Nanobody substitutions against rat RWD domain-containing protein 3

The target was RWD domain-containing protein 3 from Rattus norvegicus.

Target sequence: MAEEMRQELSALAAIFCGPHEWEMLSCSETDGAVFRIHTTAEGLAGEDVPLELAFHLPAGYPSCLPGISVNSERLTRAQCVTVKEKLLGEARRLLSEPMVHELVLWTQQNLRHILSQTETESSNGTCTLPESSTVDGGLWMTLLRLDHMRARTKYVKVVEKWASELRLTGRLMFMGKMILILLQGDRSNIKEYLILQKTSKVDVDSSGKKCKEKMISVLSETKVQTEHKRFLAFEVKEYSTLEELQKEFETAGLQELFSECVLGLVK

Starting nanobody: EVQLVESGGGLVQTGGSLRLSCTASGSISNFLFMGWYRQVPGTQYELVAGIAGNGRINYEDSVKGRFTISRDNAKNTLYLQMNSLKPEDTGMYYCAGNNWGEPGRSWGQGTQVTVSS

A model of the two together, with the target as the first chain:
């Protein structure tokens, strides 16, 4: 498993060998690899569209799907999500084989087509009424802990923007030095949110000094149950005391989650 | 983190040769990729030559047939033999690579290559 992953990563590094084409963000035998590839593809008018494709190859890859994130300064977030969804569809066809190079080539060859389909679907379809049910088996809920947030005002805006664009609801919660993110929504969009958190360069230490690797802990990942509150928006909350935070979880039907995952973080 | 240190740059006449060396502070056997990059001031970096962990070698089109990349795992050193140098080869040359288990890319400090007419 690790040898096959190393072989694919070495091939990718050789293929995307320009000075800024490939960026390894993390790698380990237990968590797999997270990296970015910068490339270009033809847009609707024949112009070059820069693309940032981020991948998470978990330890079970290629027997399971990679995590995928698509970004571009020339595309709307909705367009990027559509490209990601089409890429995941293509990834399903390629399961059991190293697939990242194929996926990048496929994106380069098909971006224009994907964008033209989105345009002909105008205001109809998936953009009009995002429903709670998805192909991944309904509404999911994930609790995350961040170890720090240095540029708080900027990061809070970005965190809210990502949640909105990925159709995720929930809470960003501050209590003292504790930073928690509770997300509800489509499982694949939650996975993309995690990739964005791990790959973002919004942290201010990018001015030529070594960037400290951001620590994000997934404290829980479950299907939303009947007793759990359904969050209608993504909101930022700040709590002065542990009791205030605990009441928020209890009111949301999440008292078990609080006792299992949050209480142990209090010092 | 493995440190990379370049040497071998200098001033040379058109048609001359230089050999660049990049010595690592640790083993290079786990590098996924190592390469030489160059920058003329005011421009972006470009790959000159690279070698993957599986041995695949890439060259920029303008240097094919003139430059040869190689590595010596026993000495933890990457080499670039540069022959038939041209004024357009002038620039700062950097050694860089991606080591398995480490985030990011390791870069050396650079060595200047100047080719005079």
């Amino acid at each position: 498993m690790a040898e096959e992953m190393r072989q694919e990563l070495s091939a990718l590094a050789a293929i995307f060998c320009g000075p800024h084409e490939w960026e390894m963000l993390s790698c380990s035998e237990t968590d797999g690899a997270v990296f970015r590839i910068h490339t270009t593809a033809e847009g609707l008018a024949g112009e070059d569209v820069p693309l940032e494709l981020a991948f998470h190859l978990p330890a079970g890859y290629p027997s399971c799907l990679p995590g995928i994130s698509v970004n571009s300064e020339r595309l709307t977030r909705a367009q990027c999500v559509t490209v990601k969804e089409k890429l995941l569809g293509e990834a399903r066809r390629l399961l059991s084989e190293p697939m990242v190079h194929e996926l990048v080539l496929w994106t380069q060859q098909n971006l224009r087509h994907i964008l033209s389909q989105t345009e002909t679907e105008s205001s109809n379809g998936t953009c009009t009424l995002p429903e709670s049910s998805t192909v991944d088996g309904g509404l999911w809920m994930t609790l995350l802990r961040l170890d720090h947030m240095r540029a708080r005002t900027k990061y809070v805006k970005v965190v809210e923007k990502w949640a909105s664009e990925l159709r995720l609801t929930g809470r960003l919660m501050f209590m003292g030095k504790m930073i928690l993110i509770l997300l509800q929504g489509d499982r694949s969009n939650i996975k993309e949110y995690l990739i964005l958190q791990k790959t973002s360069k919004v942290d201010v230490d990018s001015s030529g000094k070594k960037c400290k690797e951001k620590m994000i802990s997934v404290l829980s990942e479950t299907k939303v149950q009947t007793e759990h509150k359904r969050f209608l928006a993504f909101e930022v909350k700040e709590y002065s005391t542990l009791e205030e935070l605990q009441k928020e979880f209890e009111t949301a039907g999440l008292q078990e989650l609080f006792s299992e995952c949050v209480l142990g973080l209090v010092k | 983190e493995v440190q990379l240190v370049e040497s071998g740059g200098g001033l040379v006449q058109t048609g001359g040769s230089l050999r660049l060396s990049c010595t690592a502070s640790g083993s290079i056997s786990n590098f996924l990729f190592m390469g030489w990059y160059r920058q003329v001031p005011g421009t972006q970096y470009e790959l000159v030559a690279g070698i993957a962990g599986n041995g695949r070698i890439n060259y920029e089109d303008s240097v094919k047939g003139r430059f040869t990349i190689s590595r010596d795992n026993a000495k933890n050193t990457l080499y670039l033999q540069m022959n038939s140098l041209k004024p357009e080869d002038t620039g700062m040359y950097y050694c860089a690579g991606n080591n398995w288990g480490e985030p990011g890319r390791s870069w050396g400090q650079g060595t200047q290559v100047t080719v005079s007419s």

The site lay near the target's N-terminus, spanning a helix from E3 to I15, a loop from C17 to P19, and strand residues from W22 to C27. Both chains were numbered sequentially, without an antibody numbering scheme. All structures were computer models, and every effect on binding was predicted from their scores rather than measured. Each round modified the baseline, the best design up to that point.

1. The opening round made L32I+F33M+P103L in the binder. In CDR1, L32 had rested against target R6, L9 and S10, with a backbone hydrogen bond to S10, while F33 had covered target A13, A14 and C17. P103 in CDR3 had touched target L25. The variant ranked far lower than the starting design, which remained the baseline. The model could not place it reliably. Reshaping the side chains facing the helix may have spoiled the fit, but no single substitution could be blamed.

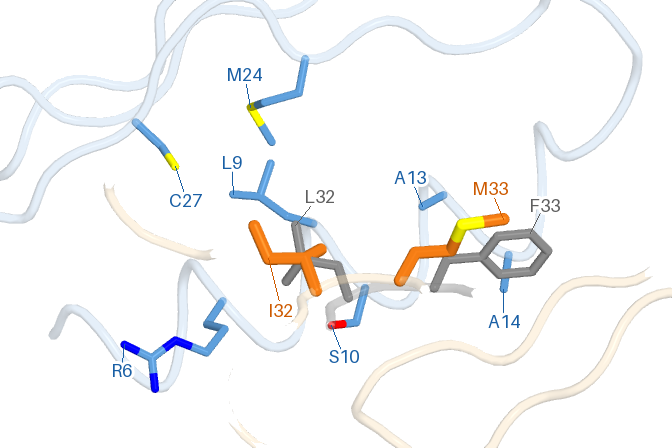
Binder L32I+F33M near target R6, L9, S10, A13 and A14, with old side chains in gray, new ones in orange and target residues in blue. Dashes in these pictures mark polar contacts in a single prediction; the text counts only contacts that most of the models share.

2. N30D+N58K changed a CDR1 asparagine that had grazed target R6 and a CDR2 asparagine that had hydrogen-bonded to the target A14 backbone and touched C17. By the score, the pair was inferior, and it was dropped. Binder D30 formed a salt bridge with target R6, and binder S29 gained a backbone hydrogen bond to the same arginine. Binder K58 kept the C17 contact but lost the bond to A14, a loss that may have outweighed the gains.

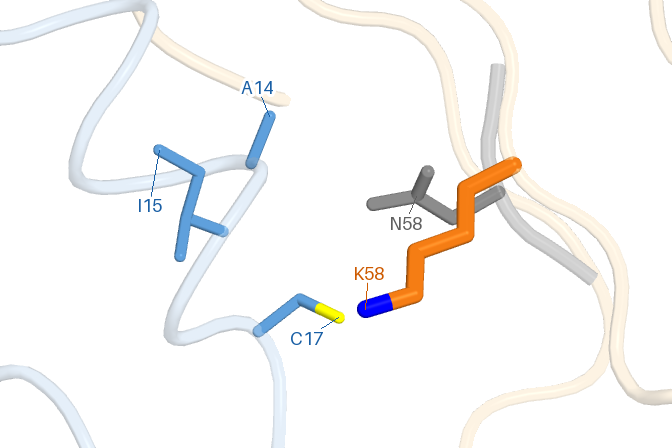
Binder N58K beside target A14, I15 and C17.

3. Next came N54F+W100I+R105K. Binder N54 in CDR2 had only brushed target S10. In CDR3, W100 had lain against target R6, L9 and C27, and R105 had skimmed target G18, P19 and W22. This design ranked higher and became the baseline. Its F54 spread across target E3, R6, Q7 and S10, its I100 met target M1 and C27, and its K105 met target P19. Binder W107 replaced Y37 against that proline, and binder S29 gained a backbone hydrogen bond to target R6. The phenyl ring plausibly helped by covering the nonpolar stems of polar helix residues, although its effect was not isolated.

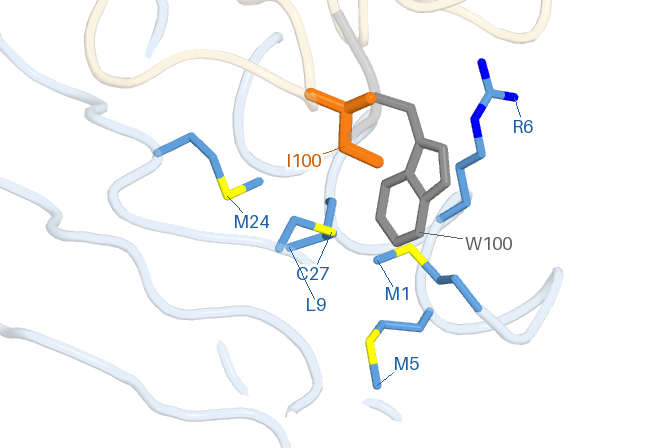
Binder W100I among target M1, M5, R6, L9, M24 and C27.

4. F54N+N98L removed the binder ring lying over target E3, R6, Q7 and S10, and replaced a CDR3 asparagine that had contacted target A13 and W22. By the model, the result was much less likely to bind and had no dependable pose, so the baseline stood. Lost helix coverage, a poorly fitting leucine, or both could have been responsible.

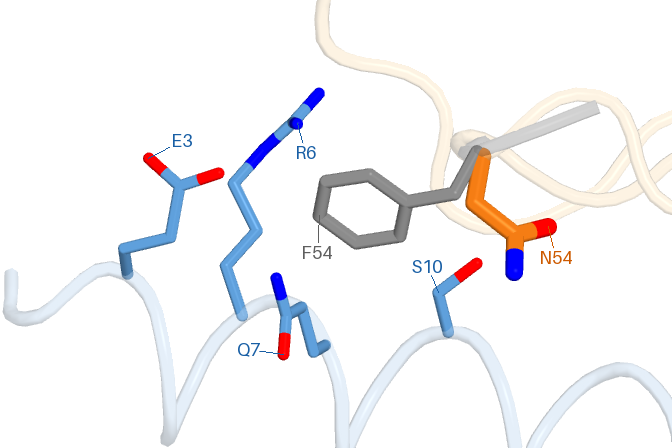
Binder F54N, overlaid on the earlier design's pose, with target E3, R6, Q7 and S10.

5. L32I was tested alone. The binder's leucine had sat against target L9 and S10, with a backbone hydrogen bond to S10. The variant ranked far below the baseline and was discarded. Isoleucine kept those contacts, but the pose shifted. Binder Y37, I100 and P103 reached target P19, R6 and L25, respectively, while binder S29 lost its bond to target R6. Isoleucine branches closer to the backbone than leucine, which may have forced a poorer seating despite the added contacts.

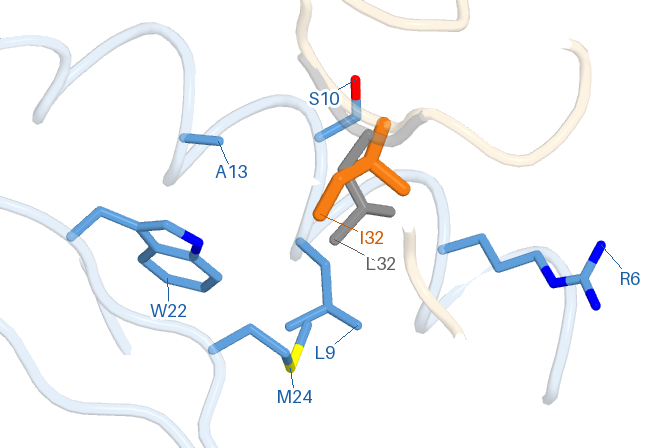
Binder L32I near target R6, L9, S10, A13 and W22, with the old binder overlaid on the new pose.

6. A52L enlarged a CDR2 residue that had made only glancing contact with target S10 and A14. It proved greatly inferior by the score and was not kept. No reliable complex emerged. The alanine probably occupied a space beside the helix that was too tight for leucine.

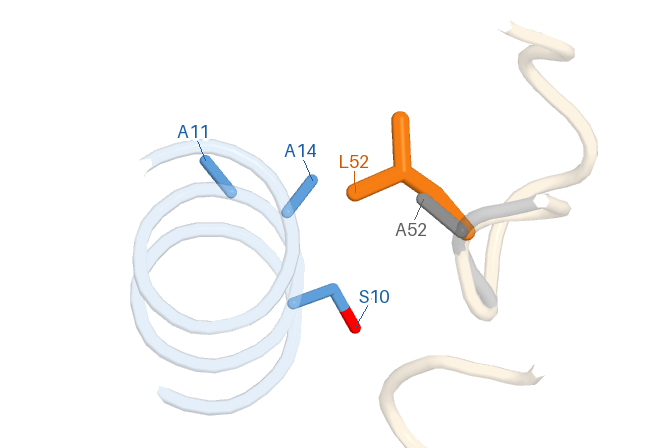
Binder A52L facing target S10, A11 and A14.

7. N99V+P103W+G104R altered CDR3. Binder N99 had lacked a steady partner, P103 had lightly touched target M24, and G104 had grazed target E23 and M24. The baseline held, since the variant ranked far lower. Its placement was uncertain, leaving no contacts to explain the result. Exchanging a rigid proline and a flexible glycine for bulky residues may have distorted the loop.

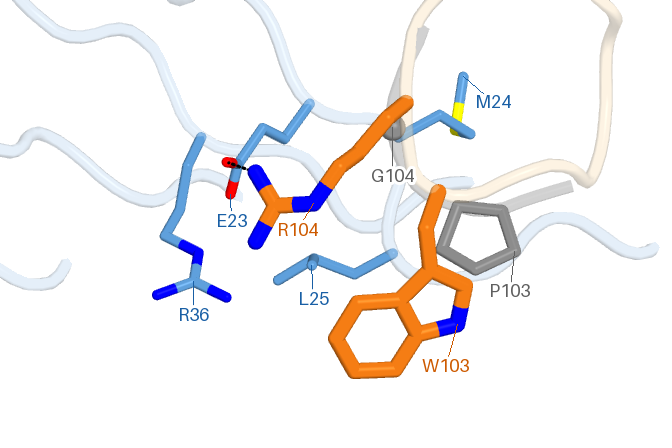
Binder P103W+G104R near target E23, M24, L25 and R36.

8. N58K returned on its own, at a point when binder N58 made only faint contact with target A14. The model rated this design more likely to bind, and it became the baseline. Binder K58 hydrogen-bonded to the target A14 backbone and leaned on target C17, as did binder Y37. Lysine's reach and positive charge may have suited the backbone carbonyls at the helix's end. Context apparently mattered: this substitution gained the A14 bond here, whereas the round 2 variant had lost it.

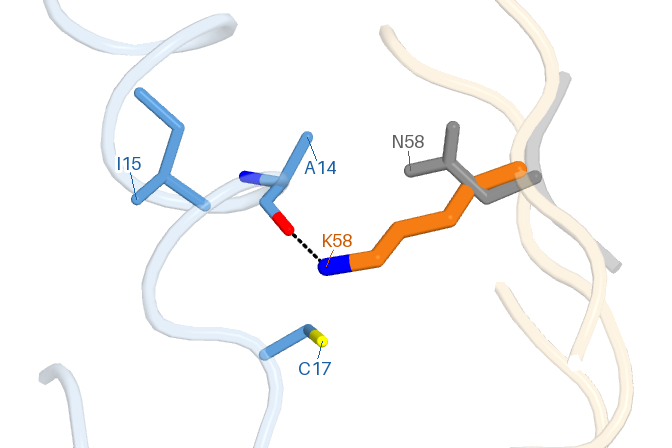
Binder N58K with target A14, I15 and C17.

9. This round combined S29F+F33A+K105Y. Binder S29 had made a backbone hydrogen bond to target R6, binder F33 had covered target A13, A14 and C17, and binder K105 had rested on target P19. Far inferior by the score, the combination was set aside. It gave no trustworthy pose. Removing the F33 ring could have left a central gap, though either new aromatic residue might also have interfered.

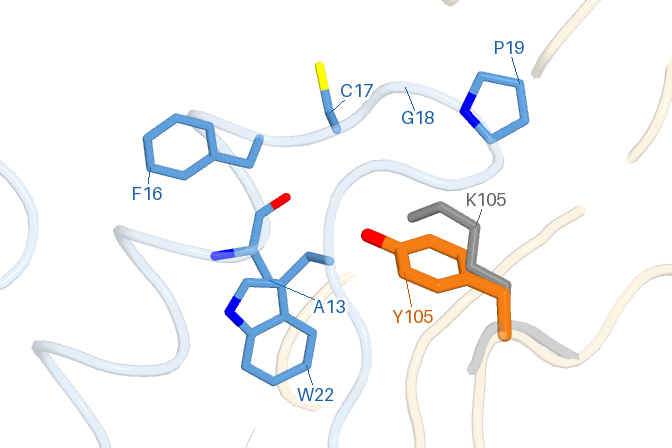
Binder K105Y, overlaid on the earlier design's pose, near target C17, G18, P19 and W22.

10. S29A removed the hydroxyl from the CDR1 serine whose backbone bonded to target R6. The design ranked about level with the baseline, so serine was retained. Alanine preserved the bond, although binder L32 lost a contact with target W22. The hydroxyl seemed dispensable, as expected for a main-chain interaction.

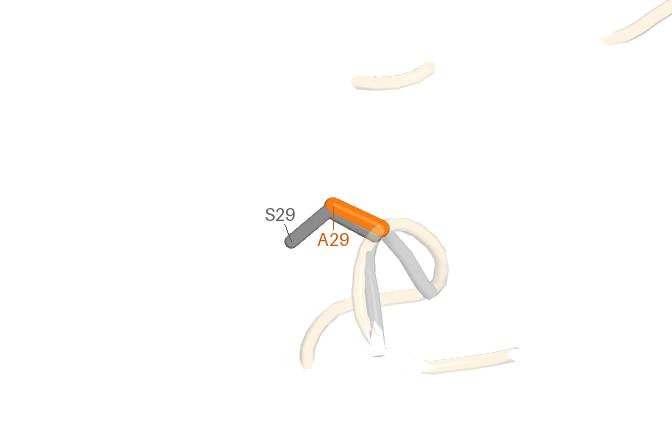
Binder S29A, with no target residue close enough to be drawn.

11. S29I+F33Y+I100K changed the same serine, the binder ring over target A13, A14 and C17, and the CDR3 isoleucine against target M1 and C27. Binding became much less likely by the model, and the baseline was unchanged. The variant could not be positioned with confidence. A hydroxyl or a charge may have been costly to bury against these largely nonpolar surfaces, and added bulk at binder position 29 was another possible cause.

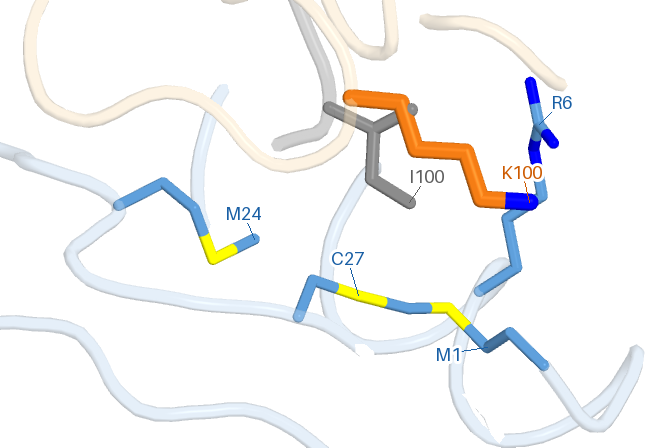
Binder I100K, overlaid on the earlier design's pose, with target M1, R6, M24 and C27.

12. N98F put an aromatic ring where the binder's asparagine had contacted target W22. It ranked far lower and was not carried forward. The model found no convincing pose. Together with the leucine in round 4, this suggested that the position had little room for a larger nonpolar group, or that the amide helped shape CDR3.

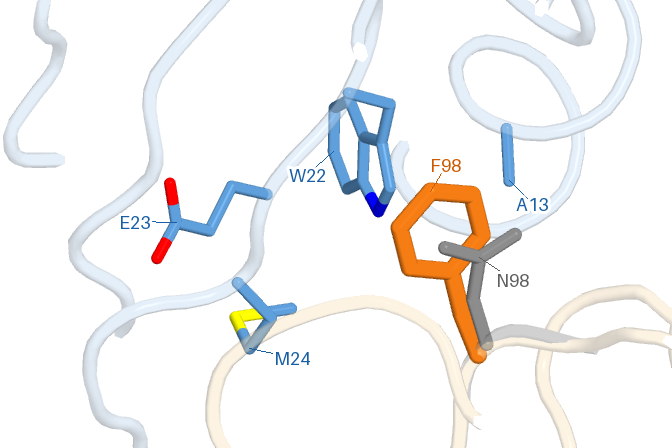
Binder N98F beside target A13, W22, E23 and M24.

13. In N30D+N99H, the original binder N30 had just reached target R6, and binder N99 had made no lasting target contact. The pair was superior by the score and became the baseline. Binder D30 formed a salt bridge with target R6, while H99 still had no steady partner. Binder P103 gained a main-chain hydrogen bond with the target M24 backbone, and binder Y37 and L47 stopped packing against target C17. Charge pairing was a plausible contributor, but the same bridge had appeared in the lower-ranked round 2 variant, and histidine may have helped indirectly by adjusting CDR3.

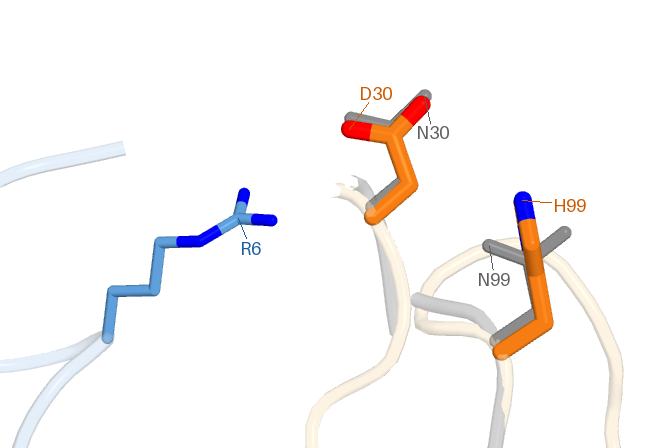
Binder N30D+N99H with target R6.

14. F33A+F54N+I100F replaced the binder's ring over target A13, A14 and C17, its ring over target E3, R6, Q7 and S10, and its isoleucine against target M1 and C27. The variant ranked far lower and was dropped. No credible arrangement was found. Losing both rings probably stripped away much of the helix packing, though the effect of I100F could not be separated.

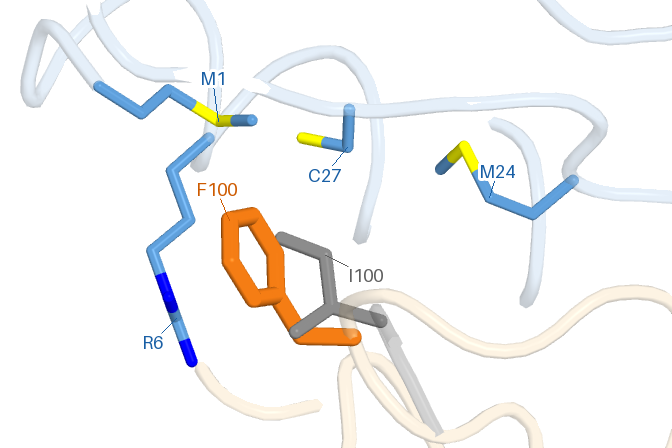
Binder I100F, overlaid on the earlier design's pose, near target M1, R6, M24 and C27.

The best design came from round 13 and carried N30D+N54F+N58K+N99H+W100I+R105K. It ranked far higher than the starting nanobody, and its interface was predicted with confidence.

Final sequence: EVQLVESGGGLVQTGGSLRLSCTASGSISDFLFMGWYRQVPGTQYELVAGIAGFGRIKYEDSVKGRFTISRDNAKNTLYLQMNSLKPEDTGMYYCAGNHIGEPGKSWGQGTQVTVSS

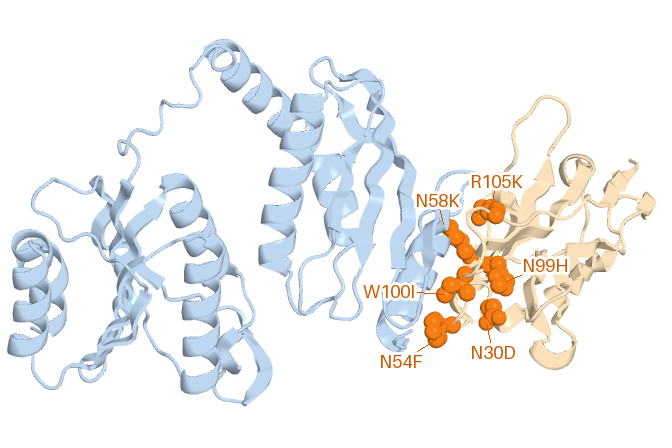
The whole final complex, with the target in pale blue, the binder in pale orange and side chains that differ from the start as orange spheres.

The predictions favored a binder that covered the target helix with closely fitting nonpolar side chains: leucine at 32 against target L9, S10 and the nearby strand's W22, phenylalanine at 33 over target A13, A14 and C17, and phenylalanine at 54 over target E3, R6, Q7 and S10. Around this core, the preferred binder had aspartate at 30 for target R6, lysine at 58 for the target A14 backbone, and a compact asparagine at 98 beside target W22. Binder I100 covered target M1 and C27, and binder K105 and W107 met target P19. Hydrogen bonds involving backbone atoms linked binder S29 to target R6, binder L32 and G53 to target S10, binder Y37 to target C17, and binder P103 to target M24. Serine and alanine served about equally at binder position 29.

The clearest things to avoid in the binder, by the model, were isoleucine's early branching at 32, leucine's bulk at 52 and a phenyl ring at 98. Replacing binder F33 or F54, enlarging position 29, charging position 100, or putting bulky residues at 103 and 104 was also disfavored, though these were tested only alongside other substitutions.